# Designing a nanobody against 7-carboxy-7-deazaguanine synthase: a walk along the interface

Let's start with a single tyrosine. It sits on a loop of the target, beside a proline, and three side chains of our starting binder lean on it at once: an arginine from CDR1, a phenylalanine from CDR2 and another phenylalanine from CDR3. Keep that tyrosine in view, because much of this talk happens around it.

The target is 7-carboxy-7-deazaguanine synthase from a Planctomycetota bacterium, a radical SAM enzyme on the route to 7-deazapurines. The binder is a nanobody. All structures and binding outcomes here are computed predictions; nothing was measured.

Target sequence: MDSGKGHLLEIFSSWQGEGPYAGLRQIFVRLSGCHLRCVYCDTPESWERAGAWTMNGQKRSNPTTVAETLDAIRSLGPHPSVSLTGGEPVIQAEFVREVALGVREMGMKTYLDTSGTLSDRLAVCADAIDIFAFDIKLPSWPGVRSDWDDVARCLGLARGREAFVKIVVMQDTREEDLARAARMVPPEMALILQLATPVNPSTVPPDGETLARLRRACGRDVSVMPQLHVIAGWK

Starting design: DVQLQESGGGLVQAGGSLRLSCAASGSIFSNRQKGWWRQAPGKEREFVARIFGGLPPSLADSVKGRFTISIDSAENTLALQMNRLKPEDTAVYYCFAAFGGTYWGQGTQVTVSS

Predicted complex (target, then binder):
């Protein structure tokens, strides 16, 4: 058996704050390491692989094993699902796959939060994922590189699966970038415009007029949501 | 585990209306996503409508303005109101419910004659 090791940032229990699963309890397994540097990222500490990770205020060494990760998950008790998130969890796709399979054995659903930009990596773990939450990144800002072919391939891997798409929008979001992303989303997948939470002065959520224009630019039904966990003050 | 059973299908003239109902053995609210797909002869199943968590209901472009999806919490049922039916709406209609896996009903036939 492959013992597989990975790099985490933290494991914790909370409520999902984004998308159509907002308000449901999840165990969050945040992996460390990301290939993107989004200006609106609210967890930049996850960009680099970390030497240690935390749970309940206690540090643990990286890399960590699949078994250690599953033990930590089990210690938090039953939840409807476990969110595999991070930086970009599929950078560590083999580790993610093994953790996800173990989560299923515990009777919990596996929820993957991914940028949808690494289709070959996603393919490695996709069979272990029950719910795909795509956070598609627009090329409107520095630190984001869009490979639209990779995005299309990732969405294709999730066709026929339980999946939805979130796109963060700001006052300066380009309509043409949003429109292109929206056209790629299969009609059966929900599309959510996620309002940016200000993390610095340049991260400005859209005003009402801008939001109306962005919604129209999508050319399909979309939903609009703030980050509920920010509003409610949960982690 | 949820068991789903559709009802309300039948034969109707073009321009007419039907109301489909989907009864659930467990609480329909326990699945975050629920809705309707349909399959016309010789075609793949296609999405019709859904309710998904707290989001507003979604409908396929081909049925917007004609179909309405709703939940009757007192009856624990999911409903699809279909108005101004067209021959191209002829299909088997399947209720579904999902949370990390999908439960399907057996389907109910809707036939729209010109």
């Amino acid at each position: 058996m492959d013992s597989g090791k990975g790099h985490l940032l933290e494991i914790f229990s909370s409520w999902q704050g984004e998308g159509p699963y907002a308000g449901l309890r999840q165990i969050f397994v945040r992996l460390s390491g990301c290939h993107l540097r989004c200006v609106y990222c609210d967890t930049p500490e996850s960009w680099e692989r970390a030497g240690a990770w935390t749970m309940n205020g206690q540090k643990r060494s990286n890399p960590t094993t699949v078994a250690e990760t599953l033990d930590a998950i089990r210690s938090l008790g039953p939840h409807p699902s476990v969110s595999l998130t991070g930086g970009e969890p599929v950078i560590q796709a083999e580790f993610v796959r093994e953790v996800a399979l173990g989560v299923r054995e515990m009777g919990m659903k596996t929820y993957l939060d991914t940028s949808g930009t690494l289709s070959d990596r996603l393919a490695v773990c996709a069979d272990a994922i029950d719910i795909f939450a795509f956070d598609i990144k627009l090329p409107s800002w520095p630190g984001v590189r869009s490979d639209w072919d990779d995005v299309a391939r990732c969405l294709g891997l999730a066709r026929g699966r339980e999946a939805f798409v979130k796109i963060v929008v700001m006052q300066d979001t380009r309509e043409e970038d949003l429109a292109r992303a929206a056209r790629m989303v299969p009609p059966e997948m929900a599309l959510i415009l996620q309002l940016a939470t200000p993390v610095n002065p340049s991260t400005v959520p859209p005003d009402g007029e801008t939001l109306a224009r962005l919604r129209r630019a999508c050319g399909r039904d979309v939903s609009v949501m703030p980050q509920l966990h920010v509003i409610a003050g949960w982690k | 585990d949820v068991q789903l059973q559709e009802s309300g299908g039948g034969l109707v003239q073009a321009g007419g209306s039907l109301r489909l109902s989907c009864a659930a053995s467990g609480s329909i609210f326990s699945n975050r996503q629920k809705g309707w797909w349909r399959q016309a002869p010789g075609k793949e199943r296609e999405f019709v409508a859904r309710i998904f968590g707290g989001l507003p209901p979604s409908l396929a472009d081909s049925v917007k303005g004609r179909f309405t999806i709703s939940i009757d919490s007192a009856e624990n049922t999911l409903a699809l109101q279909m108005n101004r039916l067209k021959p191209e709406d002829t299909a088997v209609y399947y209720c579904f419910a999902a949370f990390g896996g999908t439960y399907w009903g057996q389907g109910t036939q809707v036939t729209v004659s010109s």

Residues are numbered straight along each chain, not by an antibody scheme.

Our tyrosine is the target's Y21, flanked by P20 and A22. Close by are greasy strand residues, L24, I131, F164, I192 and M225, and around them a charged rim: K109, E162, E188, R220 and D221. In the starting design, the binder's F52 and L55 cover the greasy patch from CDR2, and F99 reaches in from CDR3. R32 and R50 hydrogen-bond to the target's backbone, and K64 forms a salt bridge with D221. Each design below changes the best one so far, which I'll call the working design.

## 1. F52L

As a result of F52L, predicted affinity increases, and this becomes the working design.

Position 52 is in CDR2. The phenylalanine lay against the target's P20, Y21, F164 and A190. The leucine keeps P20 and A190, gives up the two aromatic neighbors and picks up I192. The whole pose also shifts: the binder's R50 trades its hydrogen bond to the backbone of E188 for a salt bridge with D221, F47 now meets D221, and A98 comes up against E162. L55, meanwhile, loses P20 and I192. Leucine is smaller than phenylalanine but still greasy, so it probably suits this patch while letting the binder resettle. How much of the gain belongs to the side chain itself, we can't say.

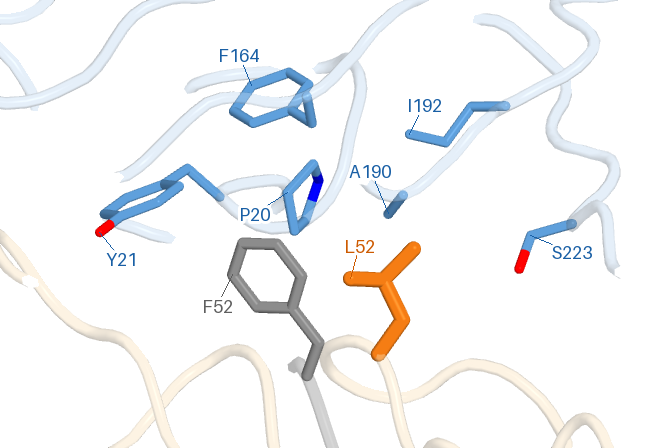
Close-up of F52L, with the old side chain in gray, the new one in orange and the target's P20, Y21, F164, A190, I192 and S223 in blue. The close-ups each come from a single predicted structure, whose polar contacts are dashed; a bond that most other predictions lack is treated as absent in the text.

## 2. A98S

Upon A98S, the complex with the target is predicted to form less readily. The working design stays as it was.

Position 98 is in CDR3, where the alanine rests against the target's E162. The serine rests against the same residue, and no other contact changes. It is a tiny substitution, one added hydroxyl, and the contacts don't explain the loss.

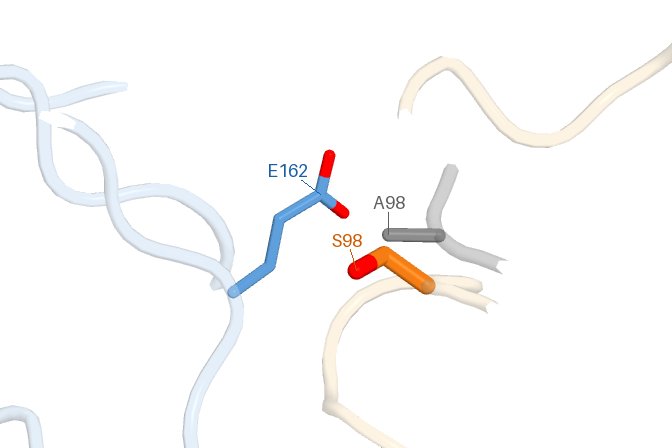
Close-up of A98S beside the target's E162.

## 3. R32H/L55K

As for R32H/L55K, the binder is predicted to end up binding much worse. It is set aside.

R32, in CDR1, hydrogen-bonds through its side chain to the backbone of the target's P20 and A22 and lies along Y21 and L24. L55, in CDR2, sits against M225. With both replaced, the model can't settle on how the binder docks, so there are no new contacts to read. Lysine brings a positive charge to a spot where leucine met a greasy methionine, which is a plausible part of the trouble. But histidine is also shorter than arginine, and this design can't separate the two.

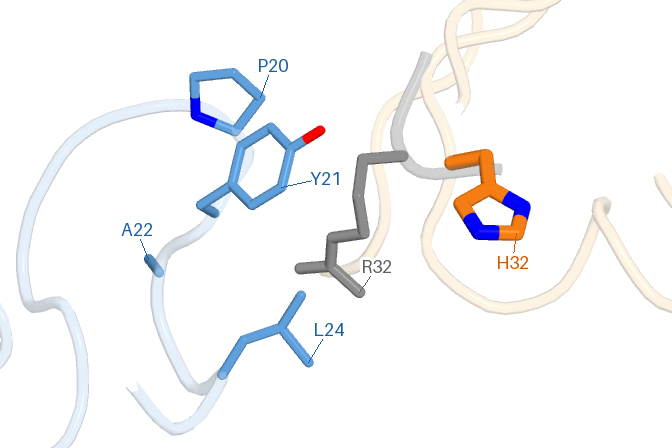
Close-up of R32H, laid onto the earlier design's pose, with the target's P20, Y21, A22 and L24.

## 4. R32A/L55N

As a result of R32A/L55N, predicted affinity decreases sharply. The working design is unchanged.

These are the same two positions with different replacements. Alanine has no side chain long enough to repeat the arginine's hydrogen bonds to P20 and A22, and asparagine puts a polar amide where leucine met M225. Again no reliable docked arrangement emerges. Both losses look costly on paper, and again they come as a pair, so neither can take the blame alone.

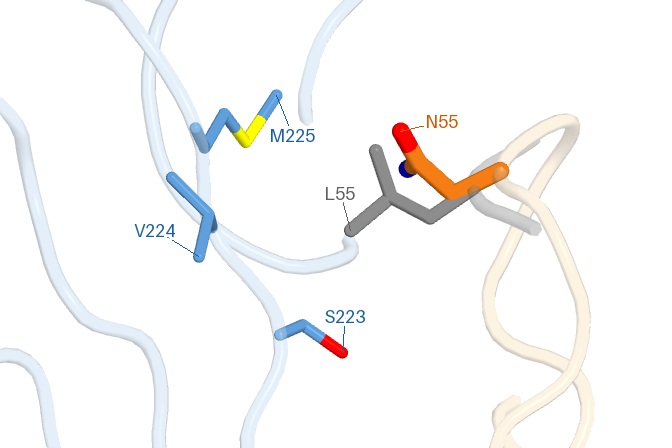
Close-up of L55N, laid onto the earlier design's pose, with the target's S223, V224 and M225.

## 5. R32L/T102L

Upon R32L/T102L, the complex is predicted to form less readily, though the drop is smaller than in the last two designs. It is not carried forward.

Here the model does give a pose. L32 finds no lasting partner on the target: the hydrogen bonds to P20 and A22 go, and so does the contact with Y21 and L24. Over in CDR3, T102 had only glancing contact with G160, R161 and E162, while L102 sits firmly against R161 and E162. Leucine can't hydrogen-bond through its side chain as arginine does, which probably hurts at position 32. Whether L102 helps or harms is hidden by the pairing.

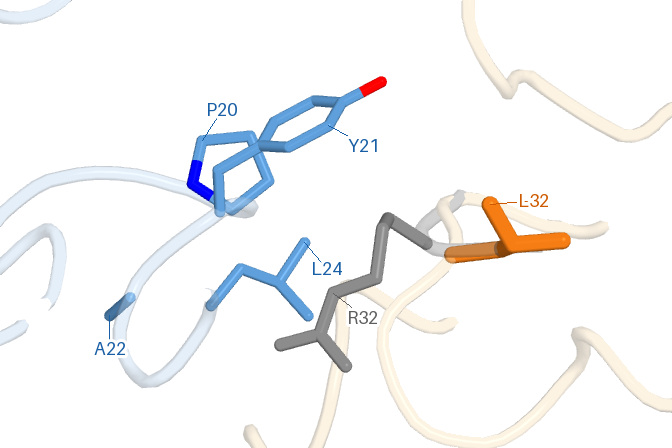
Close-up of R32L with the target's P20, Y21, A22 and L24.

## 6. L52A/L55I

As for L52A/L55I, the binder is predicted to end up binding much worse, and we go back to the working design.

Both positions are in CDR2, over the greasy patch. L52 covers the target's P20, A190 and I192, and L55 covers M225. The double variant has no dependable pose. Alanine leaves much less greasy surface at 52, a likely weakness. Isoleucine is as greasy as leucine but branched differently, and whether that matters can't be judged from this pair.

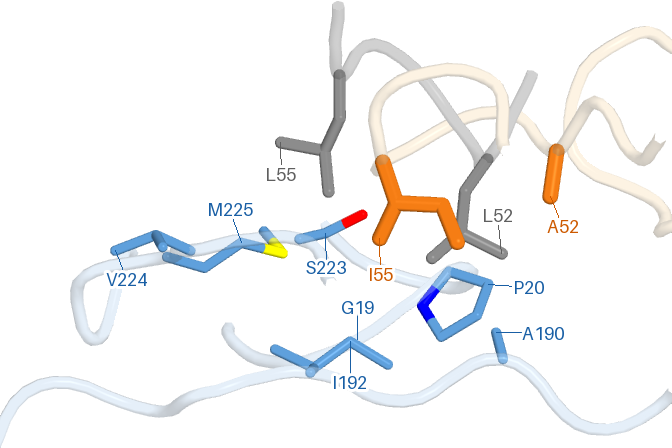
Close-up of L52A and L55I with the target's G19, P20, A190, I192, S223, V224 and M225.

## 7. A98Y/G100N

As a result of A98Y/G100N, predicted affinity decreases sharply. Nothing is carried forward.

We are in CDR3 now. A98 is the small residue against E162, and G100 uses its own backbone to hydrogen-bond with the target's Y21 and E162. With both substitutions in place, the predicted docking falls apart. Both replacements are much bulkier than what they replace, so crowding is a reasonable suspicion, with no way to say which one matters more.

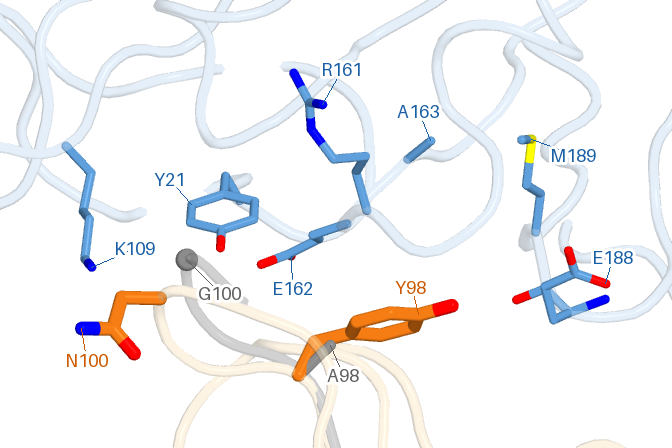
Close-up of A98Y and G100N, laid onto the earlier design's pose, with the target's Y21, K109, R161, E162, A163, E188 and M189.

## 8. G53R/G54V

Upon G53R/G54V, the complex is predicted to form more readily, and we have a new working design.

Two neighboring glycines in CDR2 gain side chains. G53 had only brushed P20, and G54 had no steady contact at all. Now R53 hydrogen-bonds to the backbone of the target's P20 and A22 and lies along Y21 and L24, while V54 lightly touches G19, P20 and M225.

The pose shifts too, and R32 in CDR1 lets go of P20, Y21 and L24. One arginine has largely taken over another's place. Elsewhere, N31 reaches L24, and F47 meets P187 and E188. A long, charged side chain where there was none is a likely source of the gain, but the valine arrived with it and shares any credit.

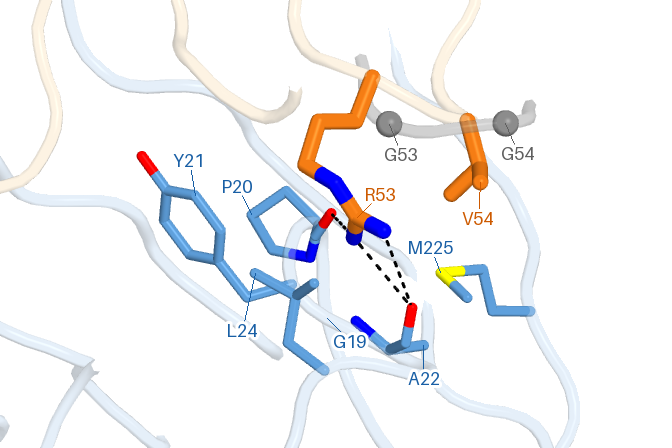
Close-up of G53R and G54V with the target's G19, P20, Y21, A22, L24 and M225.

## 9. L55Q

As for L55Q, the binder is predicted to end up binding much worse. The working design stands.

This time position 55 changes alone. In the current pose L55 covers P20, I192, S223 and M225, a mostly greasy set. Glutamine is close to leucine in size but polar, and the model finds no trustworthy arrangement for it. The likely reason is polarity: an amide is a poor match for a proline, an isoleucine and a methionine.

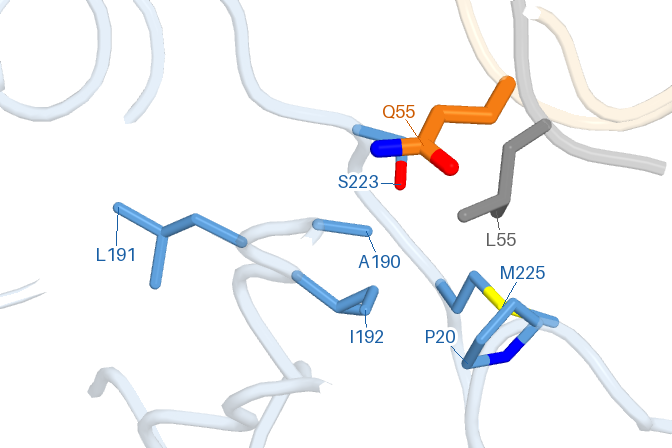
Close-up of L55Q with the target's P20, A190, L191, I192, S223 and M225.

## 10. A98Y/F99Y

As a result of A98Y/F99Y, predicted affinity decreases sharply, and the substitutions are dropped.

F99 is the deepest-connected residue of CDR3, touching the target's Y21, P80, S81, K109 and I131. A98 beside it only grazes Y21 and E162. No convincing pose survives the change. F99Y merely adds a hydroxyl, whereas A98Y adds a whole aromatic ring, so bulk at 98 is again a suspect. It remains one, since A98Y has never been tried alone.

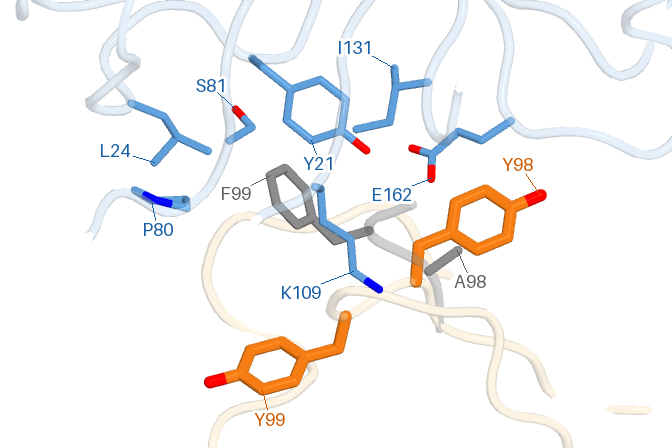
Close-up of A98Y and F99Y, laid onto the earlier design's pose, with the target's Y21, L24, P80, S81, K109, I131 and E162.

## 11. L52Y

Upon L52Y, the complex is predicted to form more readily. This is the new working design.

We return to position 52, which began as phenylalanine and became leucine. In the current pose L52 touches only P20. Y52 touches P20 and also Y21, our opening tyrosine, so an aromatic side chain is back beside an aromatic neighbor, and that is probably what helps. Around it, V54 now sits against P20, and the backbone of A98 hydrogen-bonds to Y21. R53 pays for this, losing its hydrogen bond to P20 and its contacts with Y21 and L24. The net prediction is still a gain.

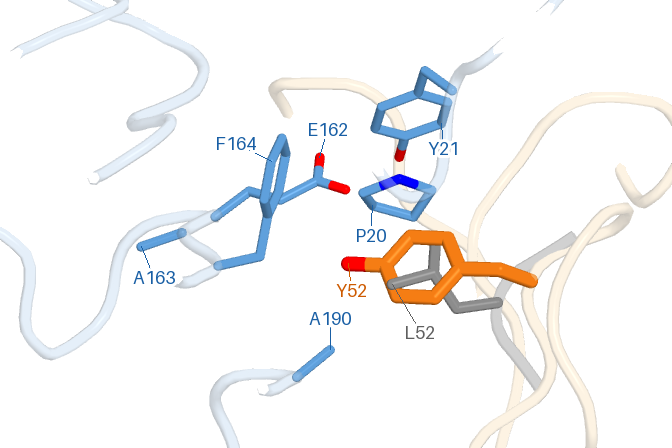
Close-up of L52Y with the target's P20, Y21, E162, A163, F164 and A190.

## 12. L59V/G101T

As for L59V/G101T, the binder is predicted to end up binding better, and the working design is updated.

L59, at the end of CDR2, had a backbone hydrogen bond to the target's D221; V59 only skims that residue. In CDR3, G101 had brushed K109, and T101 now hydrogen-bonds to it. There are losses as well: R50 drops its hydrogen bond to the backbone of P187, and K64 drops its salt bridge with D221. The threonine's polar side chain meeting a lysine is the likeliest benefit, though the two substitutions were never separated.

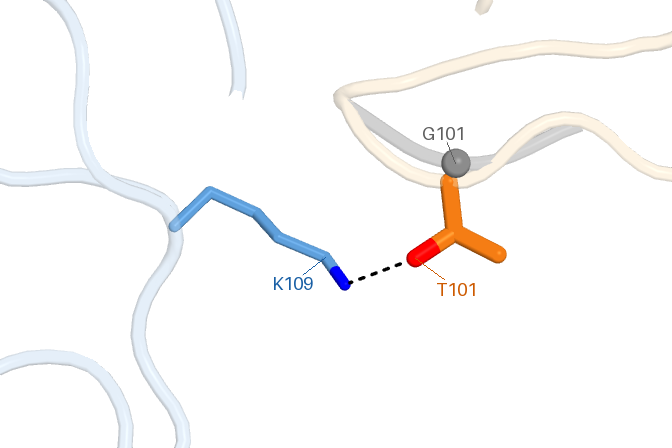
Close-up of G101T with the target's K109.

## 13. V54I

As a result of V54I, predicted affinity holds. With no gain to show, the valine stays.

V54 sits against P20. I54 sits against P20, A22 and M225, so the slightly larger side chain touches more of the target and earns nothing for it. It's a useful caution: more contacts in a model need not mean stronger predicted binding.

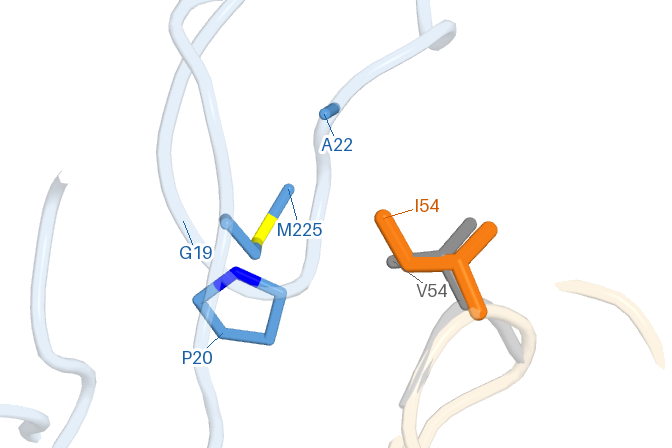
Close-up of V54I with the target's G19, P20, A22 and M225.

## 14. Y52E/V54L

Upon Y52E/V54L, the complex is predicted to form far less readily. The working design is kept.

E52 still touches P20, along with A190, but loses Y21. L54 swaps P20 for A22. The arginines even gain hydrogen bonds, R50 to the backbone of P187 and M189, and R53 to the backbone of P20. Against that, N31 loses L24, Q33 loses its hydrogen bond to E162, and L55 loses S223. Glutamate is charged and has no aromatic ring to offer Y21, which probably weighs heavily, although V54L may contribute.

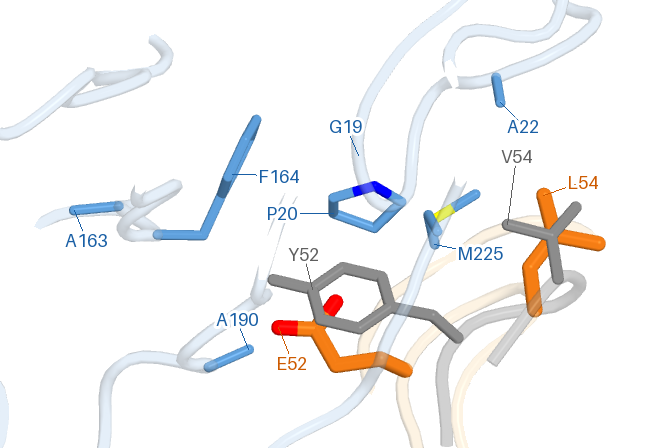
Close-up of Y52E and V54L with the target's G19, P20, A22, A163, F164, A190 and M225.

## 15. R50M/T101Y

As for R50M/T101Y, the binder is predicted to end up binding much worse, and it is not adopted.

R50, in CDR2, hydrogen-bonds to the backbone of E188 and rests on A190, despite sitting near the like-charged R220. T101 holds its hydrogen bond to K109. With both replaced, the model offers no reliable pose. Methionine can't replace arginine's hydrogen bond, a likely cost, while the much larger tyrosine at 101 may add its own.

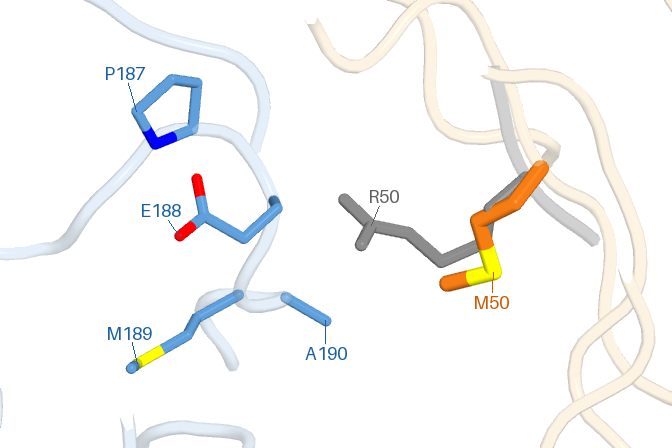
Close-up of R50M, laid onto the earlier design's pose, with the target's P187, E188, M189 and A190.

## What this target wants from a binder

The best design is the one reached with L59V/G101T. Compared with the start it carries F52Y, G53R, G54V, L59V and G101T, and its predicted improvement is large.

Final design: DVQLQESGGGLVQAGGSLRLSCAASGSIFSNRQKGWWRQAPGKEREFVARIYRVLPPSVADSVKGRFTISIDSAENTLALQMNRLKPEDTAVYYCFAAFGTTYWGQGTQVTVSS

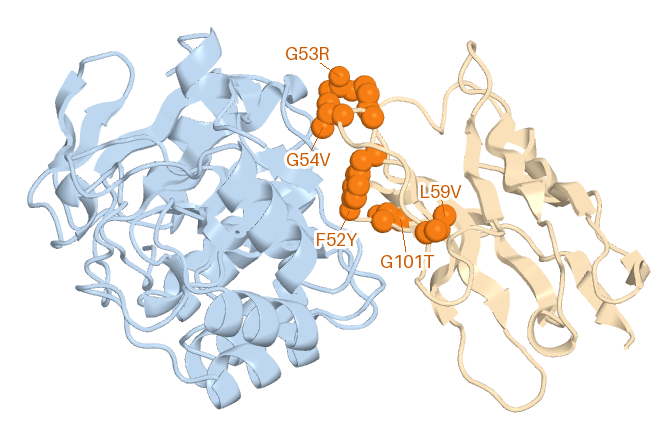
The whole final complex, with the target in pale blue, the binder in pale orange and the side chains that differ from the start as orange spheres.

The predictions favor a greasy, partly aromatic center with polar contacts around it. At position 52, tyrosine beside the target's P20 and Y21 is preferred to leucine; alanine and glutamate fared badly, each with a partner substitution. Position 55 wants leucine against P20 and M225. Glutamine fails there on its own, and lysine, asparagine and isoleucine fail in pairs.

In CDR3, keep F99 in its place among Y21, P80, K109 and I131, and keep position 98 small: even serine costs something, and tyrosine appears in two poor pairs. G100 serves through its backbone, and asparagine there was tried only alongside A98Y. At 101, threonine suits K109, with some doubt, since it came in with L59V.

R50 looks worth keeping for its hydrogen bond to the backbone of E188, though it was tested only in a pair. Position 54 takes valine or isoleucine equally well. Arginine at 53 arrived in a winning pair, yet its contacts mostly fade once Y52 is present, so its own value is unsettled. So is that of R32, whose replacements all did worse, but always in company and before R53 took over its contacts.

What to avoid, then, is polarity or charge over the greasy patch, bulk at 98, and the assumption that a longer list of contacts means a better binder.